Q: What chemical problem does this site pose for a nanobody?

A: The target, an acyl carrier protein from Bacteroidia, offers helices and loops where charged and polar groups mingle with small hydrophobic patches. A binder must cover those patches without stranding polar groups. All structures and changes in binding described here are computed, and none is measured.

Q: Here are the sequences.

Target: MITLNEFVAKFASEFDETPVEKFTPSTVYKELDEWGSLTALSIISMIDEEFDKFLTGADLRSVSTIEELYGLIQTK

Starting nanobody: QVQLVESGGGLVQPGGSLRLSCAASGFTFEDYNMNWYRQVPGQGLEWVTSILPGGLTIYADSVKGRFTVSRDNPKSTVSLQMNSLKPEDTGVYYCMARDIESASTEHWGQGTQVTVSS

Folding the sequences together gives this model.
């Protein structure tokens, strides 16, 4: 299982336009300017690759911060 | 008017237990993610746990297995059962409500002090 800090880094790597320093465990990812359907799909794909778990758009909308998402993944 | 009021803090010995409560008013409680945060001395604000509208719970690694969050939607309350308390759990515990649809909308309580010490 990758650590929270490793997950934050992998989350950040799915973004092309957003500076890496904007990504912390407490980042409210739904409020990032680059957040949208394409980045949401990239995050779902990354989680599938890294954790072998299938999250939905509804799952991503149900929590707000990167650390909450990390916690949600552990419940699937 | 939105209010969140925490209670149940106190002084407890290591290995002991406390149960925190948060009474909410002024918003549609059942539609919000309810959260516990803590301010630990010498550290920033730390996320502890969340409970989603449907009852799903998620925990920070540092408290998983020791803390249990629950909500009572009819009573507009959220509770945090803290077991096997450690000195590093010492801090001011805040209840926070976050709107799922507008994630920037946060409502915070004033906090309740938890002290774990011999």
């Amino acid at each position: 299982m990758i650590t929270l800090n490793e997950f934050v880094a992998k989350f950040a790597s799915e973004f092309d336009e957003t500076p890496v320093e904007k990504f912390t465990p407490s980042t409210v990812y739904k409020e990032l300017d680059e957040w949208g359907s394409l980045t949401a799909l990239s995050i779902i794909s990354m989680i599938d690759e890294e954790f072998d778990k299938f999250l939905t758009g509804a799952d991503l909308r149900s929590v707000s911060t990167i650390e909450e998402l990390y916690g949600l993944i552990q419940t699937k | 008017q939105v209010q969140l009021v925490e209670s149940g803090g106190g002084l407890v010995q290591p290995g002991g237990s406390l149960r925190l409560s948060c009474a909410a008013s002024g918003f549609t409680f059942e539609d919000y993610n309810m959260n516990w945060y803590r301010q630990v001395p010498g550290q920033g604000l730390e996320w502890v746990t969340s409970i989603l509208p449907g009852g799903l719970t998620i925990y920070a690694d540092s408290v998983k297995g020791r803390f249990t969050v629950s909500r009572d939607n009819p009573k507009s309350t959220v509770s945090l059962q803290m077991n096997s308390l450690k000195p590093e759990d010492t801090g001011v515990y805040y209840c926070m409500a976050r709107d799922i649809e507008s994630a920037s909308t946060e409502h915070w309580g004033q906090g309740t002090q938890v002290t774990v010490s011999s």

With residues numbered sequentially along each chain, rather than by an antibody scheme, how do they meet?

A: The binder's Asn33 in CDR1 and Ile100 in CDR3 hydrogen-bond to the target's Ser62 and Lys30. Its framework Trp47 lies against the target's Glu67 and Glu68, with CDR2 alongside. Every substitution is in the binder, and each candidate is compared with the parent, the best design so far.

Q: What does L52I+I100L do?

A: In CDR2, Leu52 rests on the target's Val63, while Ile100 bonds to Lys30 through the backbone. The model rates this candidate less likely to bind. Ile52 only grazes Ser62, Leu100 leans on Ser62 without the Lys30 bond, and the binder's Leu56 leaves Thr75. Branching appears to matter even between isomers.

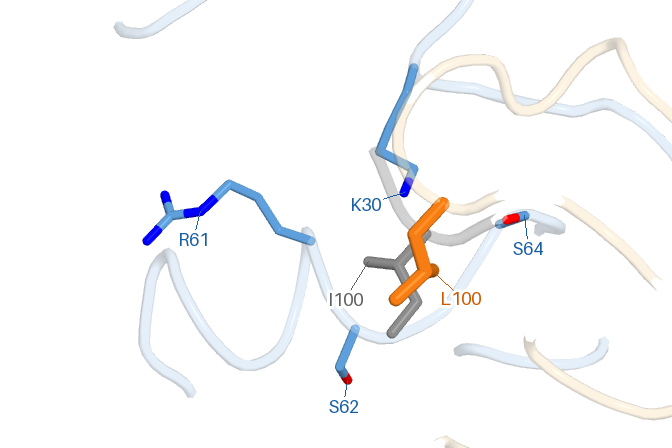
I100L beside target Lys30, Arg61, Ser62 and Ser64, with the old side chain gray, the new one orange and target residues blue. Each close-up shows one of several predicted models, with close polar atoms joined by dashes; only those that persist from model to model count as bonds in the text.

Q: And I58M+I100E?

A: Ile58 in CDR2 covers the target's Glu68, Gly71 and Leu72, and Ile100 holds Lys30. Binding becomes much less likely, by the model, and no reliable pose emerges. A flexible methionine or an added charge could be responsible.

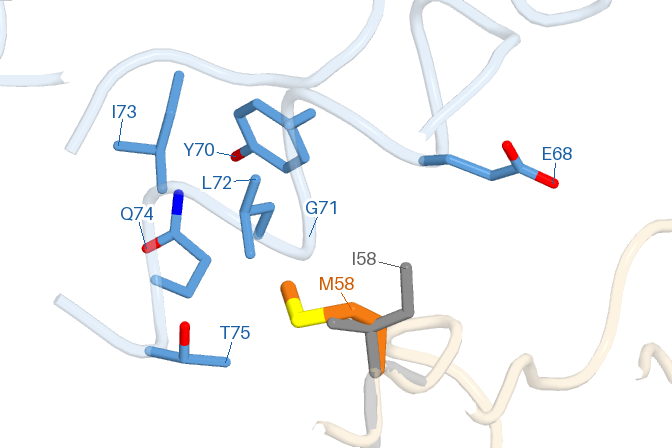
I58M laid onto the parent's pose, near target Glu68, Gly71 and Leu72.

Q: What about S50G+L52F?

A: Ser50 in CDR2 brushes the target's Glu68, and Leu52 meets Val63. This pair is predicted to be far less likely to bind, with no dependable placement. The ring may crowd the site, or glycine may loosen the strand.

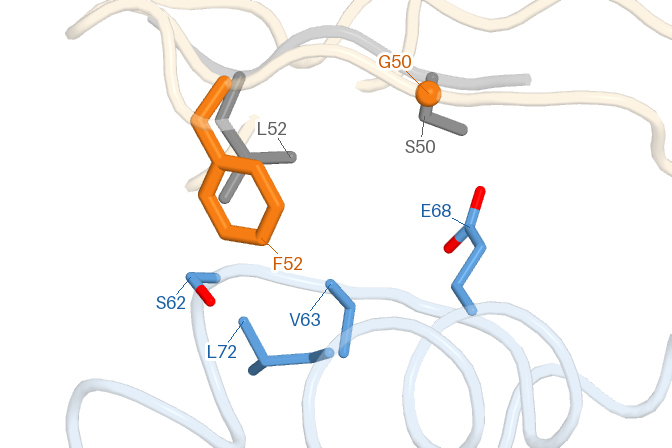
S50G+L52F near target Ser62, Val63, Glu68 and Leu72.

Q: How does N33Y+L52I fare?

A: Asn33 bonds to the backbone of the target's Ser62, with Leu52 nearby on Val63. The modelled chance of binding falls sharply, and the complex is uncertain. Ile52 appeared earlier with a milder loss, so suspicion falls on the bulky tyrosine.

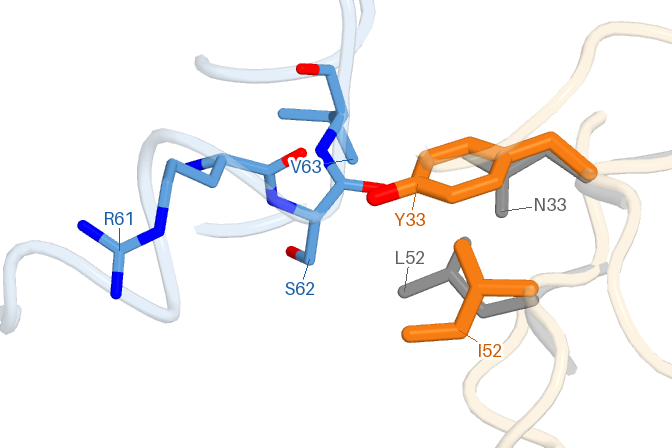
N33Y+L52I laid onto the parent's pose, near target Arg61, Ser62 and Val63.

Q: What happens with E30T?

A: The binder's Glu30, in CDR1, has no lasting contact with the target. The candidate is more likely to bind, by the model, and becomes the parent. Thr30 makes no lasting contact either, and Leu56 leaves Thr75, so contacts do not explain the gain. Removing negative charge may help against this acidic protein.

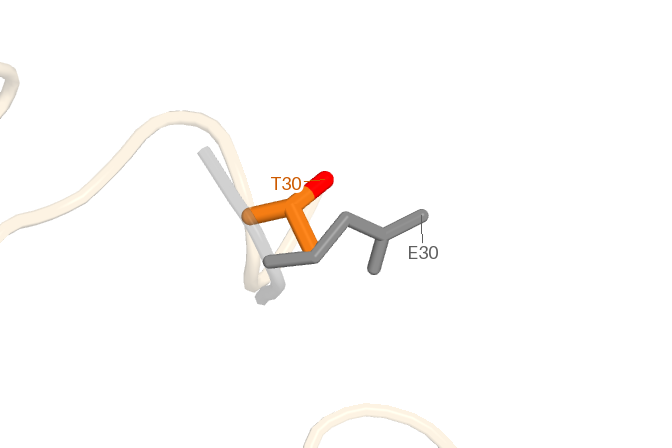
E30T, with no target residue close enough to draw.

Q: And D99N+A103P, in CDR3?

A: Asp99 has no stable partner, while Ala103 skims the target's Val28, Lys30, Glu31 and Ser64. The model finds binding more likely, and both substitutions carry forward. Pro103 settles against Val28, Lys30 and Glu31, while Asn99 stays unengaged. Proline may fill space and stiffen the loop, though losing another acid could also contribute.

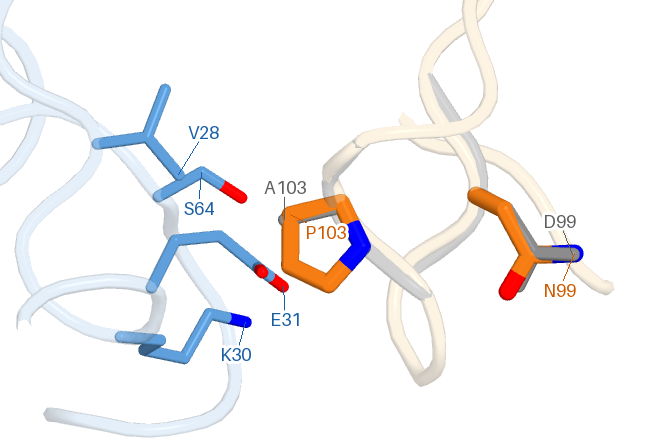
D99N+A103P near target Val28, Lys30, Glu31 and Ser64.

Q: What comes of I100P+S102N?

A: Ile100 has its backbone bond to the target's Lys30, and Ser102 has no steady partner. Binding is about as likely as before, by the model, so the parent stays. Pro100 keeps the bond and touches Ser62, while Asn102 remains free. Elsewhere, the binder's Leu52 gains Val63, Arg98 gains Ser64, and Leu56 trades Leu72 for Thr75. Proline probably preserves a suitable backbone shape.

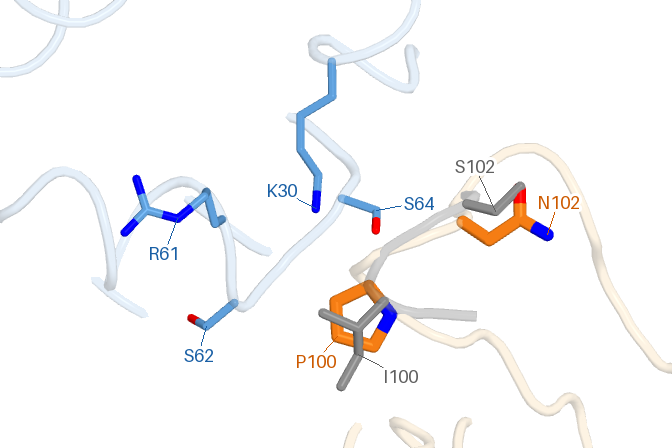
I100P+S102N near target Lys30, Arg61, Ser62 and Ser64.

Q: What about L52E+I100G?

A: In this parent, Leu52 lies against the target's Ser62, and Ile100 still bonds to Lys30. The model makes binding far less likely and cannot place the nanobody reliably. Charge at 52 may be costly, and glycine may leave CDR3 too mobile.

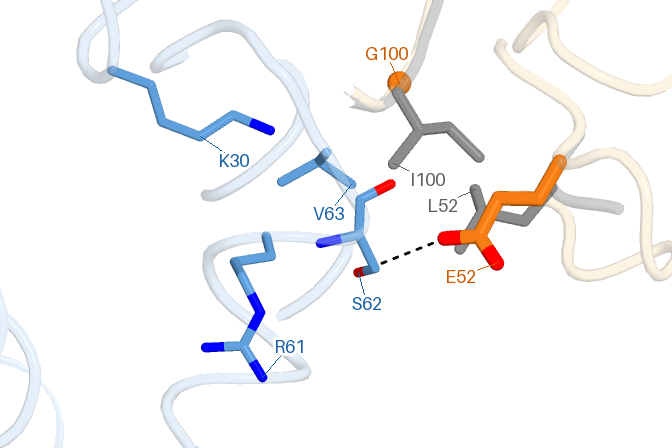
L52E+I100G near target Lys30, Arg61, Ser62 and Val63.

Q: And N33A+L52H?

A: Both original residues meet the target's Ser62, Asn33 through a hydrogen bond. Here the predicted likelihood of binding drops steeply, leaving no trustworthy pose. Alanine's side chain cannot make that bond, though the histidine may share the blame.

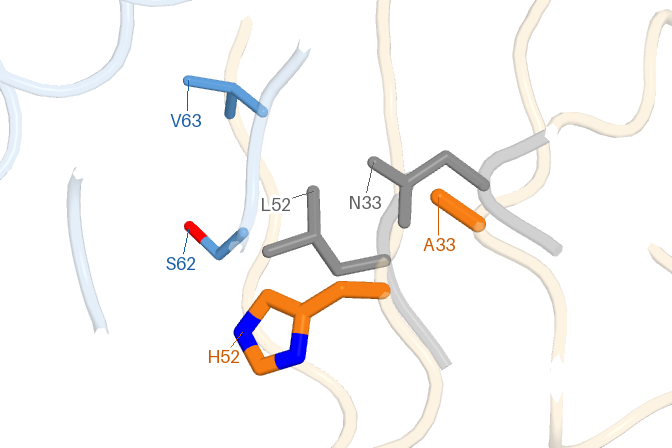
N33A+L52H near target Ser62 and Val63.

Q: What does T57G+S102R do?

A: Thr57 in CDR2 just reaches the target's Thr75, and Ser102 has no lasting contact. By the model this candidate is more likely to bind, making it the new parent. Gly57 still grazes Thr75, Arg102 finds no steady partner, and Leu56 shifts from Leu72 to Thr75. Backbone freedom or positive charge might help, but the contacts settle little.

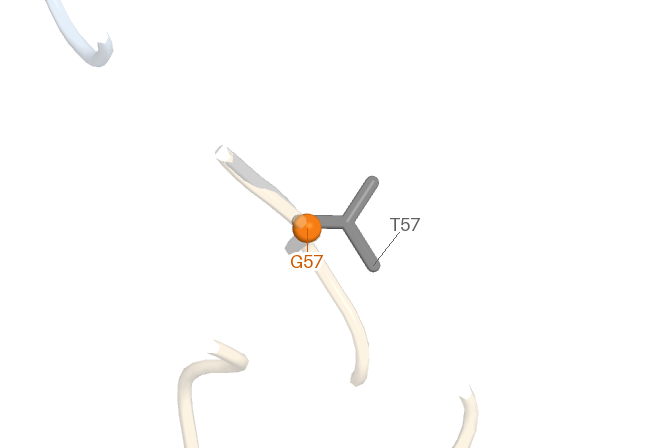
T57G, with no target residue close enough to draw.

Q: How about L52D+P103E?

A: Leu52 now only brushes the target's Ser62 and Val63, while Pro103 sits against Val28, Lys30 and Glu31. The pair is much less likely to bind in the model, which gives no credible arrangement. Both substitutions add acid, and Glu103 could repel the target's Glu31.

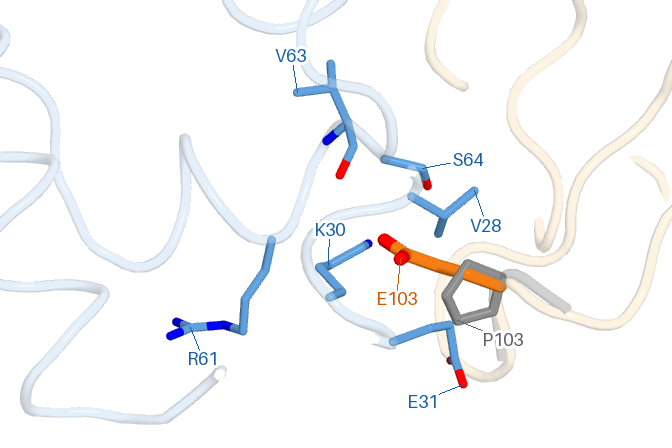
P103E laid onto the parent's pose, near target Val28, Lys30 and Glu31.

Q: And S104K?

A: Ser104 in CDR3 lightly touches the target's Glu31. The predicted likelihood of binding is essentially unchanged, and the parent stands. Lys104 rests against Glu31 without an evident salt bridge. Water may blunt their attraction.

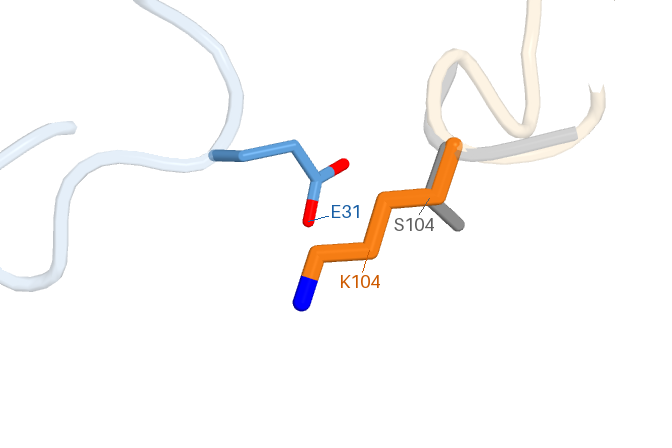
S104K beside target Glu31.

Q: What does N33H do?

A: Asn33 supplies the hydrogen bond to the target's Ser62 backbone. With histidine, the model judges binding far less likely. Yet His33 keeps the bond and adds contact with Val63, so the contacts do not explain the loss. The ring may fit poorly or be costly to remove from water.

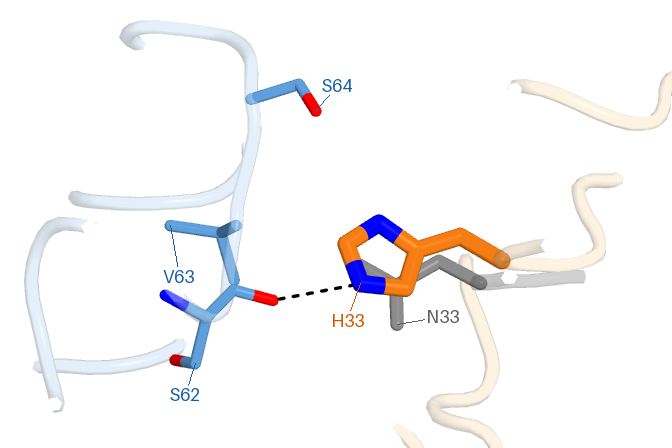
N33H near target Ser62, Val63 and Ser64.

Q: What about R98T+I100S?

A: Arg98 in CDR3 skims the target's Val28, Ser64 and Thr65, and Ile100 bonds to Lys30. This candidate is much less likely to bind, by the model, and its pose is unresolved. Shrinking both side chains may remove support for the loop, and a positive charge goes too.

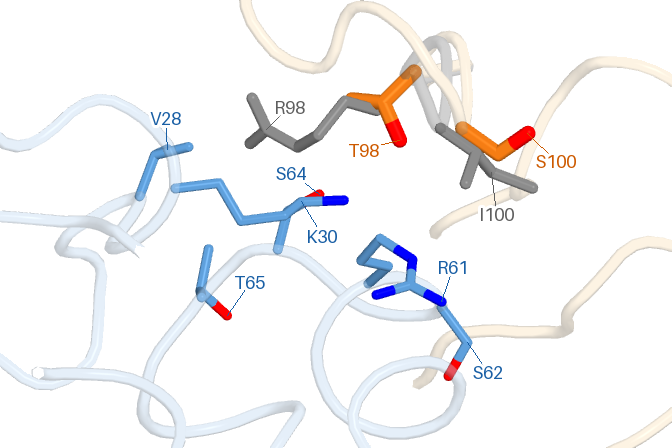
R98T+I100S laid onto the parent's pose, near target Val28, Lys30, Ser64 and Thr65.

Q: And S50Y+I58M?

A: Ser50 now hydrogen-bonds to the target's Glu68, and Ile58 covers Glu68, Gly71 and Leu72. Modelled binding becomes far less likely, with no convincing complex. Tyrosine may be too large for serine's place. Met58 also featured in an earlier large loss, but never appears alone.

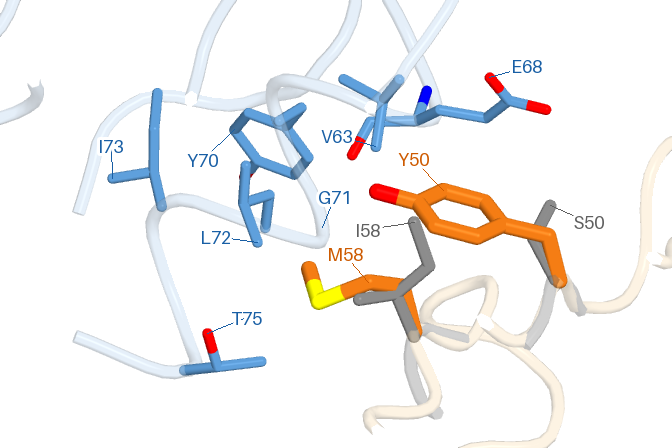
S50Y+I58M laid onto the parent's pose, near target Glu68, Gly71 and Leu72.

Q: How does L52E+S104T fare?

A: Leu52 grazes the target's Ser62 and Val63, and Ser104 grazes Glu31. The model puts the chance of binding much lower. Glu52 gains a hydrogen bond to Ser62 and Thr104 meets Glu31, but Pro103 loses Lys30. The new bond may not repay partly burying a carboxylate.

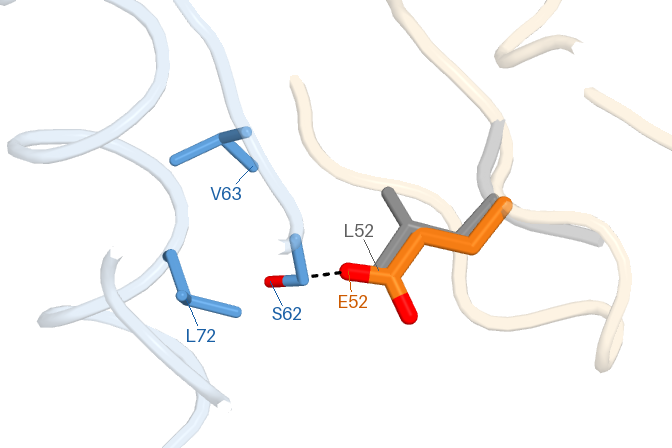
L52E near target Ser62, Val63 and Leu72.

Q: What happens with G57S+I58F?

A: Gly57 brushes the target's Thr75, while Ile58 spans Glu68, Gly71 and Leu72. Binding is predicted to be far less likely. Ser57 still brushes Thr75, Phe58 extends its reach to Val63 and Thr75, and Ser104 gains a backbone bond to Glu31. However, Ser50 loses its bond to Glu68. The ring may wedge CDR2 out of position, or serine may restrict its backbone.

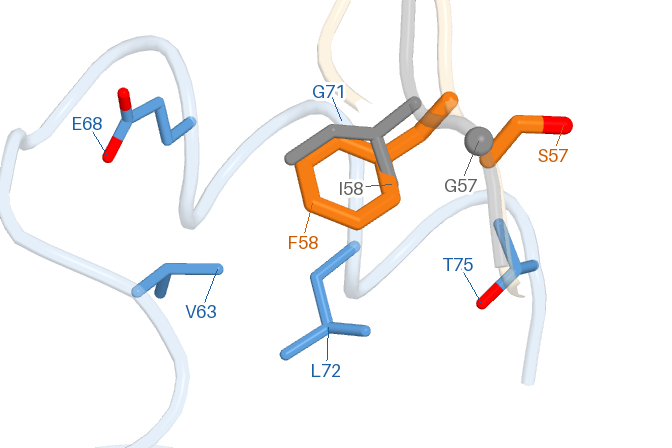
G57S+I58F near target Val63, Glu68, Gly71, Leu72 and Thr75.

Q: And N33I+S50T?

A: Asn33 and Ser50 hydrogen-bond to the target's Ser62 and Glu68, respectively. By the model, the candidate is much less likely to bind. Thr50 keeps its bond and presses on Glu68, but Ile33 merely skims Ser62, Ser64 and Glu68. Leu56 loses Thr75, and Ile58 loses Leu72. The missing Ser62 bond is a plausible cause, as is crowding from branched side chains.

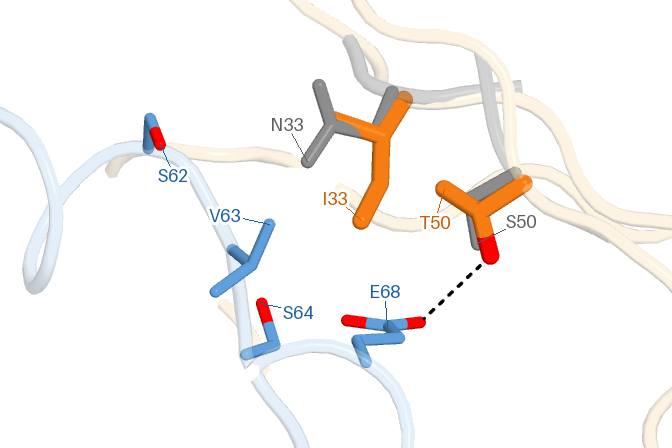
N33I+S50T near target Ser62, Val63, Ser64 and Glu68.

Q: Which design comes out best?

A: The one carrying E30T+T57G+D99N+S102R+A103P. By the model it is far more likely to bind than the starting nanobody, and its interface is predicted with confidence.

Final sequence: QVQLVESGGGLVQPGGSLRLSCAASGFTFTDYNMNWYRQVPGQGLEWVTSILPGGLGIYADSVKGRFTVSRDNPKSTVSLQMNSLKPEDTGVYYCMARNIERPSTEHWGQGTQVTVSS

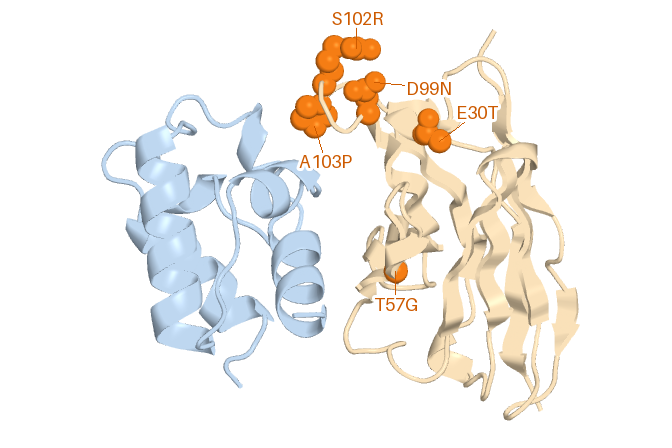
The whole final complex, with the target pale blue, the binder pale orange and side chains that differ from the start as orange spheres.

Q: What does this target want from a binder?

A: The predictions favor compact polar side chains at binder positions 33 and 50: asparagine for the target's Ser62 backbone and serine for Glu68. Hydrophobic residues surround them, with the binder's Trp47 against Glu67 and Glu68, Ile58 over Glu68, Gly71 and Leu72, and Leu56 on Thr75. In CDR3, they favor isoleucine or proline at 100, preserving the backbone bond to Lys30, and proline at 103 against Val28, Lys30 and Glu31.

At the margins, they lean toward less negative charge, although only E30T shows this in isolation and lysine at 104 adds nothing. They also favor keeping Leu52, since every candidate replacing it loses ground, always alongside another substitution. The changes to avoid, on these predictions, are rings at 33, 50, 52 or 58 and acids at 52, 100 or 103, though most of that evidence comes from pairs. Extra contacts alone do not make modelled binding more likely when the side chain suits its surroundings poorly.